Substitutions in a nanobody designed against a Rhizobium dehydrogenase

A phenylalanine on one helix of the target, a dehydrogenase from Rhizobium, marks the site studied here. It lies among leucines, alanines and threonines, with charged residues farther out. Nothing was measured: all structures and outcomes are computed predictions.

Target sequence: MTAYTDPLFKLEDTLIDLRALVTLALFAVEHADDETFAAQKSTFCTTLYLMQEKLAACDATHKDMWLADCDAYQAEARH

Starting nanobody (VHH), numbered sequentially: QVQLQESGGGLVQPGGSLTLSCAASGYDFSRYVMGWFRQAPGKENEGVAAILTSGGLTTYADSVKGRFTISRDNAKDTVYLRMNSLKPEDTAIYYCASNDPRSTDDLGFDYWGQGTQVTVSS

Co-folded model of the target and the binder:
């Protein structure tokens, strides 16, 4: 069991991973000629798929935060 | 206090091999991208290789593909560059670098070591 469930820390954690993935992708594009880039296509595709996964995690965290705000608003409105 | 310190440089004959090491301290090494760069006299800084902390994803510059291998050991907070089949044009100061996971302004490498000299001479 993790002691941490705060959505803001979870989002920061996911953004750290996403920044690393983007940095790697930029390195690959900046330092490869066309032939080397084609040879590393699988790595580049994998990096992009991992970025998609991290974006989905960000969306899920943002949705959780939005639903928590909606629940708090509804709780206050019913009194 | 992020600190990166390279070691393992030296003088080697063409066709020889060296392994560079970069020890990282002052932050959680396991979450970042690490890279090796080099600068030869009178030349611009050139990216050599980069490695993602977790998935083992690596990428290389064209000039070193097939000859150099980047790897990392997150338990020791260390990244390596194994250099084989060295050529005189590989002569340079080699730098270890890392991204800053908290930077929002750029997506490049923000932390840099002091460099280690590699000289390949006939």
């Amino acid at each position: 069991m993790t002691a941490y469930t705060d959505p803001l820390f979870k989002l920061e954690d996911t953004l750290i991973d996403l920044r690393a993935l983007v940095t790697l992708a930029l390195f690959a594009v900046e330092h490869a000629d066309d032939e080397t880039f084609a040879a590393q296509k699988s790595t580049f595709c994998t990096t992009l798929y991992l970025m998609q996964e991290k974006l989905a995690a960000c969306d899920a965290t943002h949705k959780d935060m939005w639903l928590a705000d909606c629940d708090a608003y509804q709780a206050e409105a019913r009194h | 206090q992020v600190q990166l310190q390279e070691s393992g440089g030296g003088l080697v004959q063409p066709g020889g091999s060296l392994t560079l090491s970069c020890a990282a301290s002052g932050y959680d090494f396991s979450r970042y991208v690490m890279g090796w760069f080099r600068q030869a006299p009178g030349k611009e800084n050139e990216g050599v290789a980069a490695i993602l902390t977790s998935g083992g994803l690596t990428t290389y510059a064209d000039s070193v593909k097939g000859r150099f291998t980047i790897s990392r050991d997150n338990a020791k907070d260390t990244v390596y560059l194994r250099m084989n089949s060295l050529k005189p044009e590989d002569t340079a100061i080699y730098y270890c670098a890392s991204n800053d996971p908290r930077s929002t302004d750029d997506l490049g490498f923000d932390y840099w070591g002091q460099g280690t000299q590699v000289t390949v001479s006939s």

Each candidate is made from the best design so far, called the reference, and compared with it.

The first candidate carries T58S in CDR2, where the threonine only grazes target Gln40 and Thr43. The calculation is indifferent, and the starting design remains the reference. Serine makes the same marginal contacts, so the methyl group appears to matter little.

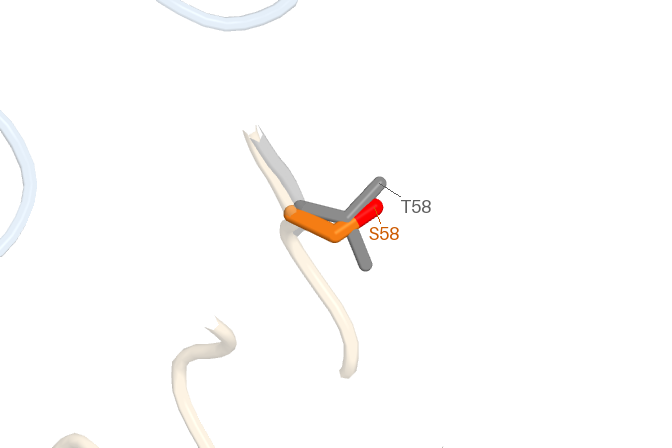
T58S, with the old side chain gray and the new one orange; target residues, blue in close-ups, are too distant to be drawn here. Here and below, any dashes link polar atoms that lie close in one sampled model; the text goes by what most predictions agree on, which may be fewer bonds.

L107S replaces a CDR3 leucine that rests against target Arg19, Val22 and Leu26 and hydrogen-bonds through its backbone to Thr23. Neither version is preferred, and leucine stays. Serine has no steady target contact, and the contacts do not explain why this loss is tolerated.

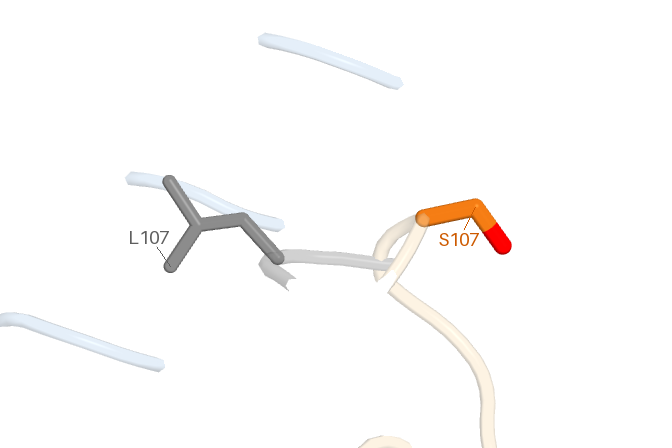
L107S, with the old binder laid onto the new pose and no target residue near enough to draw.

G55K adds a side chain at a CDR2 position with no stable target contact. The calculation strongly favors it, and it becomes the reference. Lys55 reaches target Leu50, probably covering it with the hydrocarbon part of its side chain. Binder Ala61 also meets target His31, while binder Leu57 leaves Thr47.

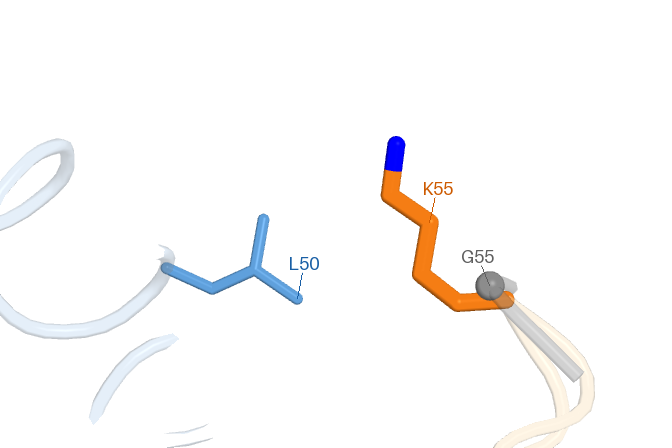
G55K beside target Leu50.

A50L enlarges a CDR2 alanine that sits against target Phe27. This candidate is disfavored. Leucine still touches the ring, but binder Phe37 loses it and binder Val33 loses target Leu24, suggesting that the added bulk displaces neighbors.

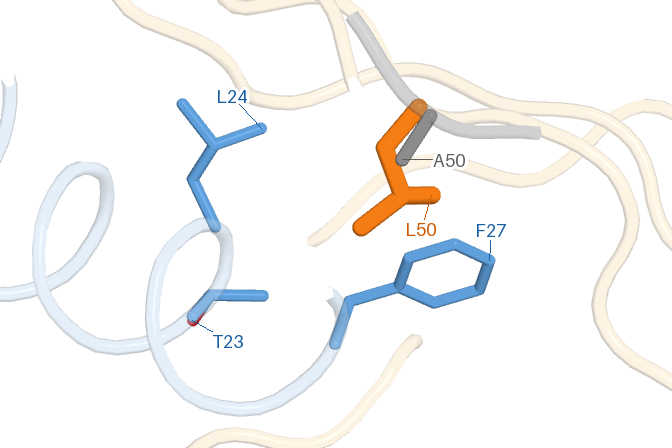
A50L with target Thr23, Leu24 and Phe27.

The next candidate combines F29S, R31W and T58S. In CDR1, Phe29 has no steady target contact, whereas Arg31 forms salt bridges with target Asp13 and Asp17 and touches Ile16. Binder Thr58 brushes target Thr43. The combination is favored, and all three substitutions enter the reference. Trp31 lies against target Asp17, Leu21 and Lys54, while neither serine adds a contact. The broad indole may outweigh the exposed salt bridges, though this candidate cannot apportion credit.

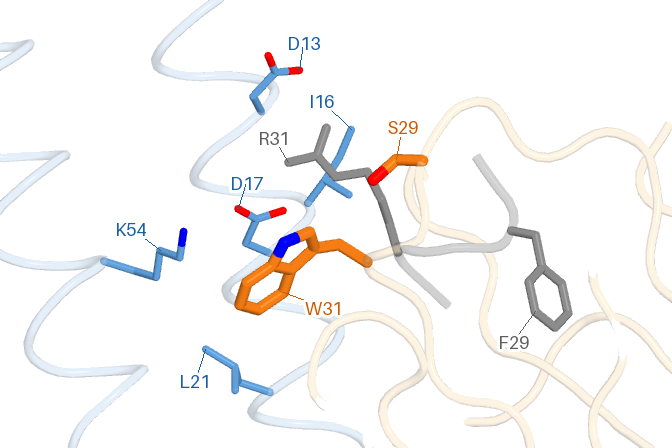
R31W and F29S with target Asp13, Ile16, Asp17, Leu21 and Lys54.

A50R, I51Y and S103G alter the alanine against target Phe27, an isoleucine grazing Leu24 and a CDR3 serine whose backbone hydrogen-bonds to Arg19. The set is heavily disfavored. No reliable binding arrangement is predicted, so contacts cannot be assigned. A long, charged arginine crowding Phe27 is one possible cause.

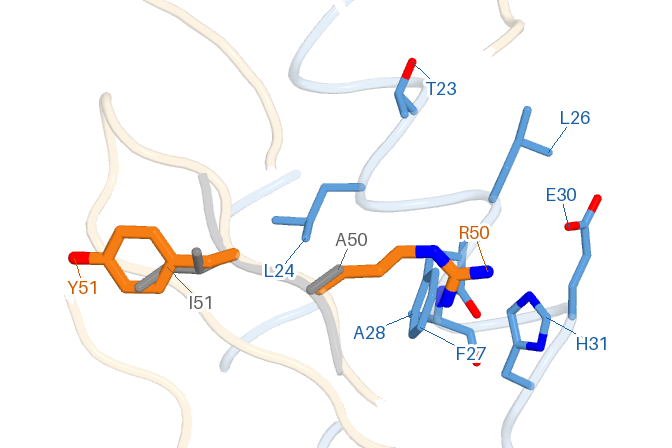
A50R and I51Y laid onto the earlier design's pose, near target residues including Leu24, Phe27 and His31.

Another candidate joins A50L, beside target Phe27, with L57Y and P101E. Binder Leu57 contacts target Thr43 and Thr46, and binder Pro101 touches target Ile16 and makes a backbone hydrogen bond to Arg19. The calculation disfavors this by a wide margin. The placement of the nanobody is again uncertain. A50L was unfavorable alone, but the other two may contribute.

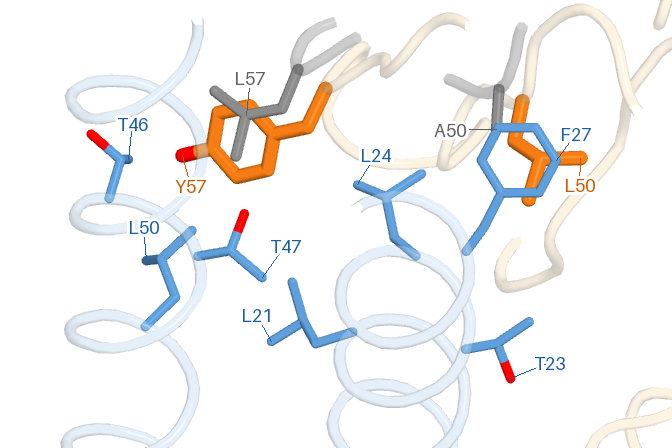
L57Y and A50L with target residues including Leu24, Phe27, Thr46 and Leu50.

W31Y, A50W and L107Y change the tryptophan on target Asp17, Leu21 and Lys54, the alanine on Phe27, and the leucine on Arg19, Val22 and Leu26. Together they are strongly disfavored. Tyr31 misses Lys54, and Tyr107 lacks the backbone bond to Thr23. Trp50 touches Phe27 and reaches target His31, which binder Gly47 and Ala61 both lose. Crowding at position 50 is plausible but not isolated.

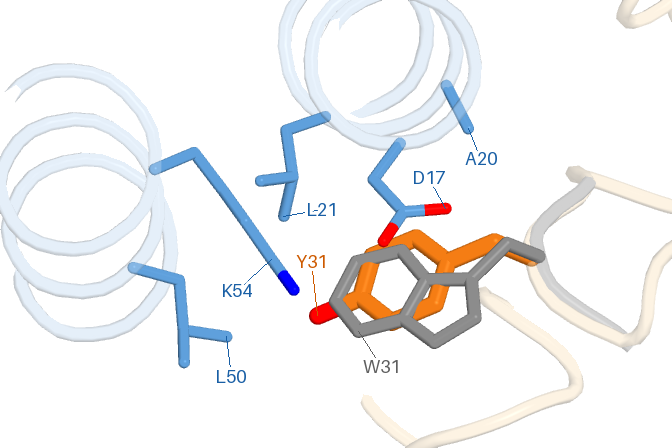
W31Y with target Asp17, Ala20, Leu21, Leu50 and Lys54.

A50L is then made alone in the current reference, again replacing the alanine against target Phe27. It is disfavored, this time strongly. Leucine keeps the ring contact, but binder Phe37 and Val33 suffer the same losses as before, and binder Gly47 loses its backbone bond to target His31. There seems to be room for little more than a methyl group.

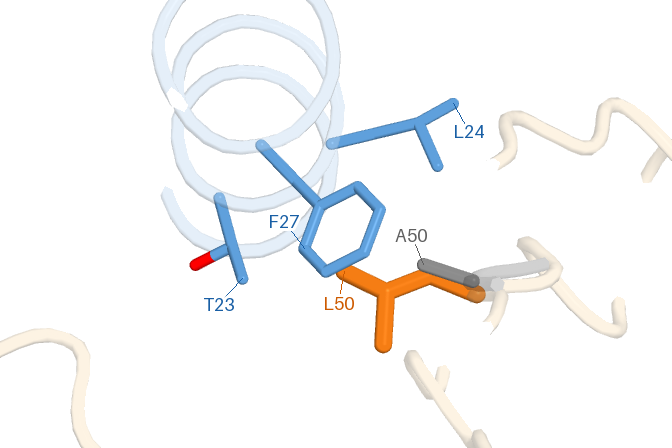
A50L near target Thr23, Leu24 and Phe27.

V33L lengthens a CDR1 valine nestled against target Ala20, Thr23 and Leu24. The calculation disfavors the substitution. Leucine loses Ala20, and binder Pro101 loses its hydrogen bond to target Arg19. The compact valine probably fits this close approach to the helix better.

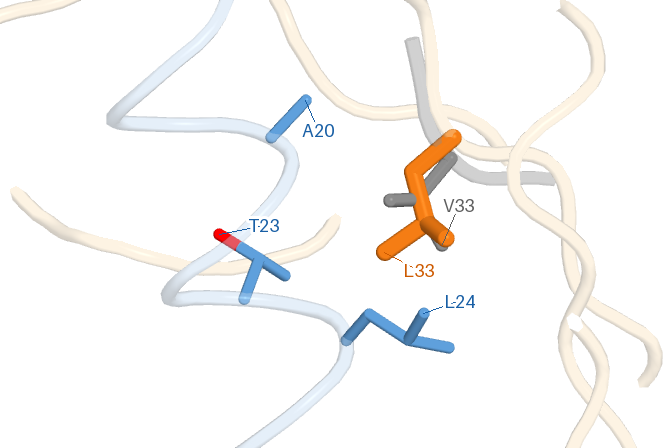
V33L facing target Ala20, Thr23 and Leu24.

L57F puts a ring in place of the CDR2 leucine on target Thr43 and Thr46. The result is sharply disfavored. Phe57 keeps both threonines and reaches target Leu50, but binder Lys55 loses that leucine, and binder Gly47 and Ala61 lose target His31. The ring seems to gain its contact at its neighbors' expense.

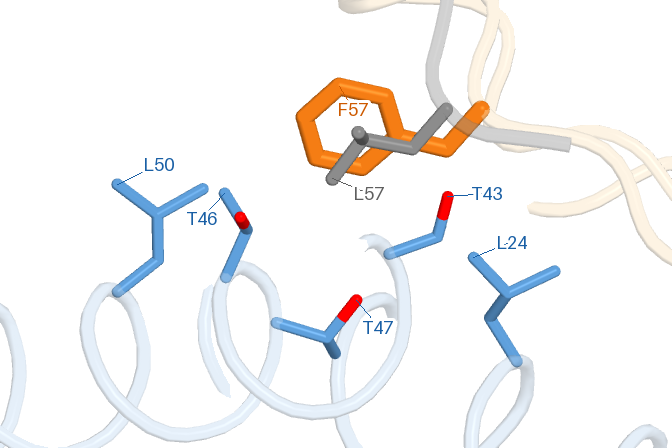
L57F with target Leu24, Thr43, Thr46, Thr47 and Leu50.

N99S, P101F and F109T all fall in CDR3. Asn99 skims target Ala20 and Thr23, Pro101 engages Ile16 and Arg19, and Phe109 lies against Thr23 and Phe27. The trio is disfavored. Phe101 spreads over target Ile16, Arg19, Ala20 and Thr23, but Ser99 and Thr109 hold no steady contact, and binder Leu107 loses target Arg19 and Val22. Removing an aromatic partner of Phe27 may be part of the cost.

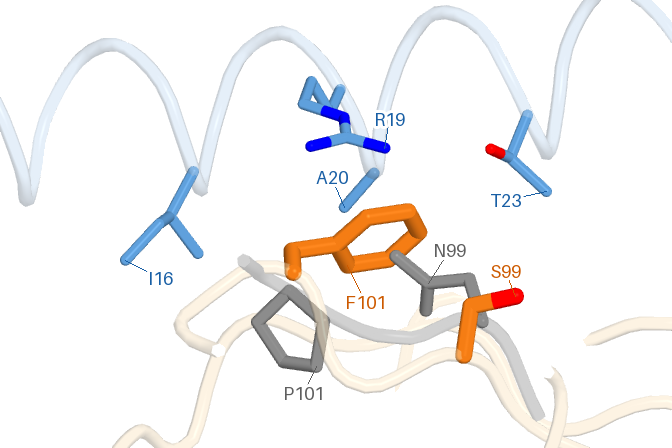
P101F and N99S with target Ile16, Arg19, Ala20 and Thr23.

P101L replaces only the proline, which touches target Ile16 and bonds through its backbone to Arg19. Leucine is favored by the calculation and joins the reference. The contacts are unchanged and do not explain the gain, although a more flexible aliphatic residue may settle better against Ile16.

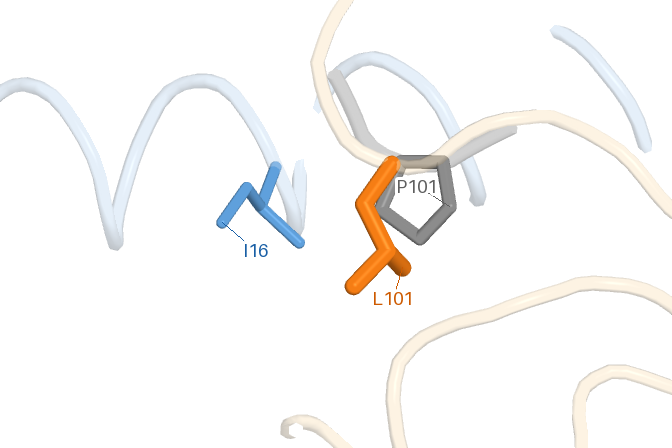
P101L beside target Ile16.

L101F exchanges this leucine on target Ile16 for an aromatic residue. The exchange is disfavored. Phenylalanine retains Ile16 and the backbone bond while also covering target Arg19, Ala20 and Thr23. Broader contact need not mean a better fit, and the ring may be too bulky here.

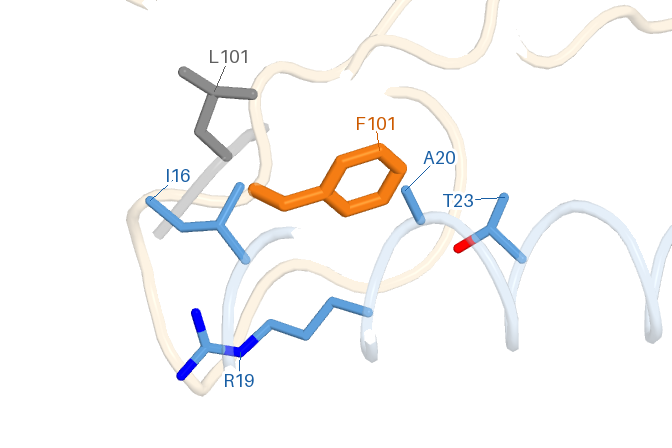
L101F with target Ile16, Arg19, Ala20 and Thr23.

R102D reverses the charge of a CDR3 arginine that pairs with target Glu12 and leans on Ile16. The calculation disfavors the reversal. Aspartate keeps neither contact, probably because it is short and shares the charge of Glu12.

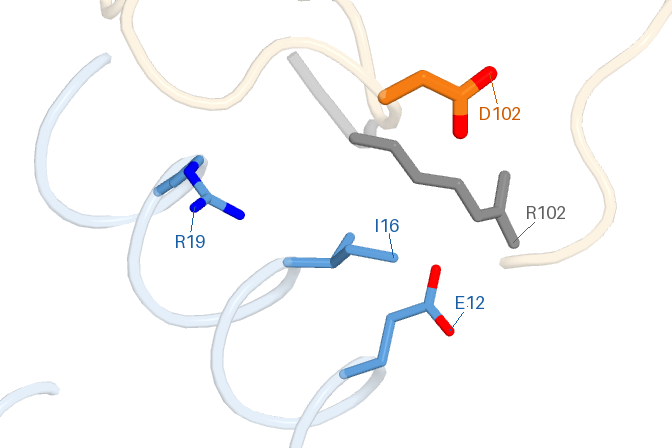
R102D with target Glu12, Ile16 and Arg19.

V33Y places tyrosine where valine meets target Ala20, Thr23 and Leu24. It is disfavored by a large margin. Tyr33 loses Leu24, and binder Leu107 loses target Val22 and its backbone bond to Thr23. As with leucine, extra volume here appears to disturb CDR3.

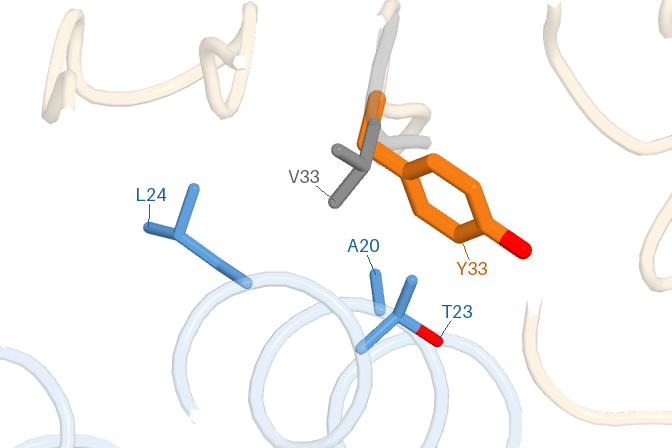
V33Y facing target Ala20, Thr23 and Leu24.

W31R restores the starting arginine in place of the tryptophan on target Asp17, Leu21 and Lys54. The reversion is disfavored, even though the salt bridges to target Asp13 and Asp17 return. This isolates position 31 and suggests that aromatic contact extending to Leu21 is worth more than those charge pairs.

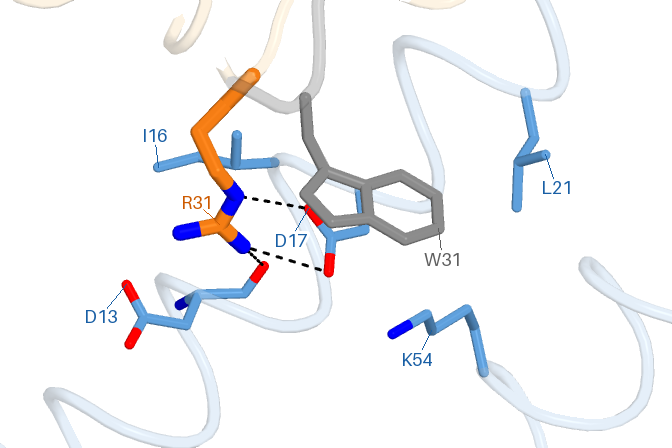
W31R with target Asp13, Ile16, Asp17, Leu21 and Lys54.

L101G removes the leucine side chain that touches target Ile16. The calculation disfavors glycine. The backbone bond to target Arg19 survives but the Ile16 contact does not, consistent with a preference for a medium-sized aliphatic residue.

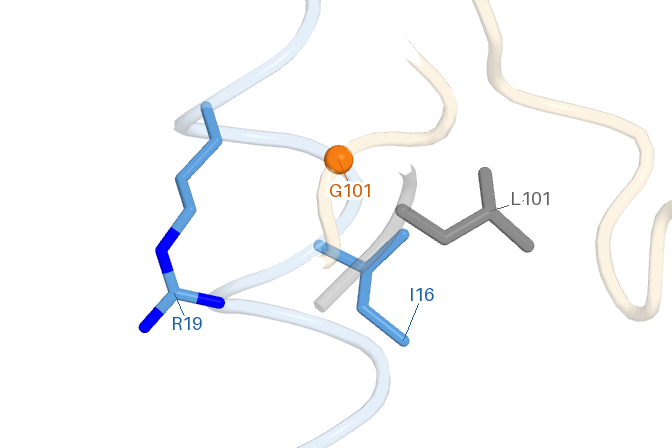
L101G with target Ile16 and Arg19.

The best design overall is the P101L candidate, which also carries F29S, R31W, G55K and T58S. It is strongly favored over the start, and its interface is predicted with moderate confidence.

Final sequence: QVQLQESGGGLVQPGGSLTLSCAASGYDSSWYVMGWFRQAPGKENEGVAAILTSKGLSTYADSVKGRFTISRDNAKDTVYLRMNSLKPEDTAIYYCASNDLRSTDDLGFDYWGQGTQVTVSS

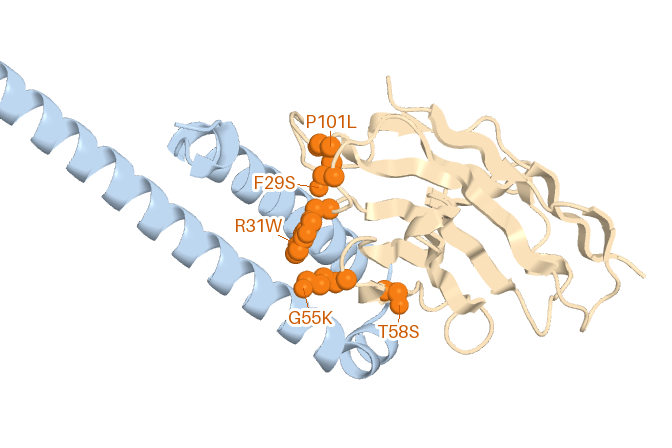
The final complex, with the target pale blue, the binder pale orange and side chains that differ from the start as orange spheres.

Against this target, the predictions favor a binder that surrounds target Phe27 with Phe37, Thr59, Phe109 and a small Ala50, and sets a compact Val33 against the same helix. They favor tryptophan at position 31 over target Leu21, lysine at 55 reaching target Leu50, leucine at 57 on target Thr43 and Thr46, leucine at 101 on target Ile16, and arginine at 102 paired with target Glu12. The favored design also keeps framework backbone hydrogen bonds to target His31 and Gln40, while binder positions 58 and 107 tolerate serine. The changes to avoid are larger side chains at 33 and 50, phenylalanine at 57 or 101, glycine at 101 and a negative charge at 102.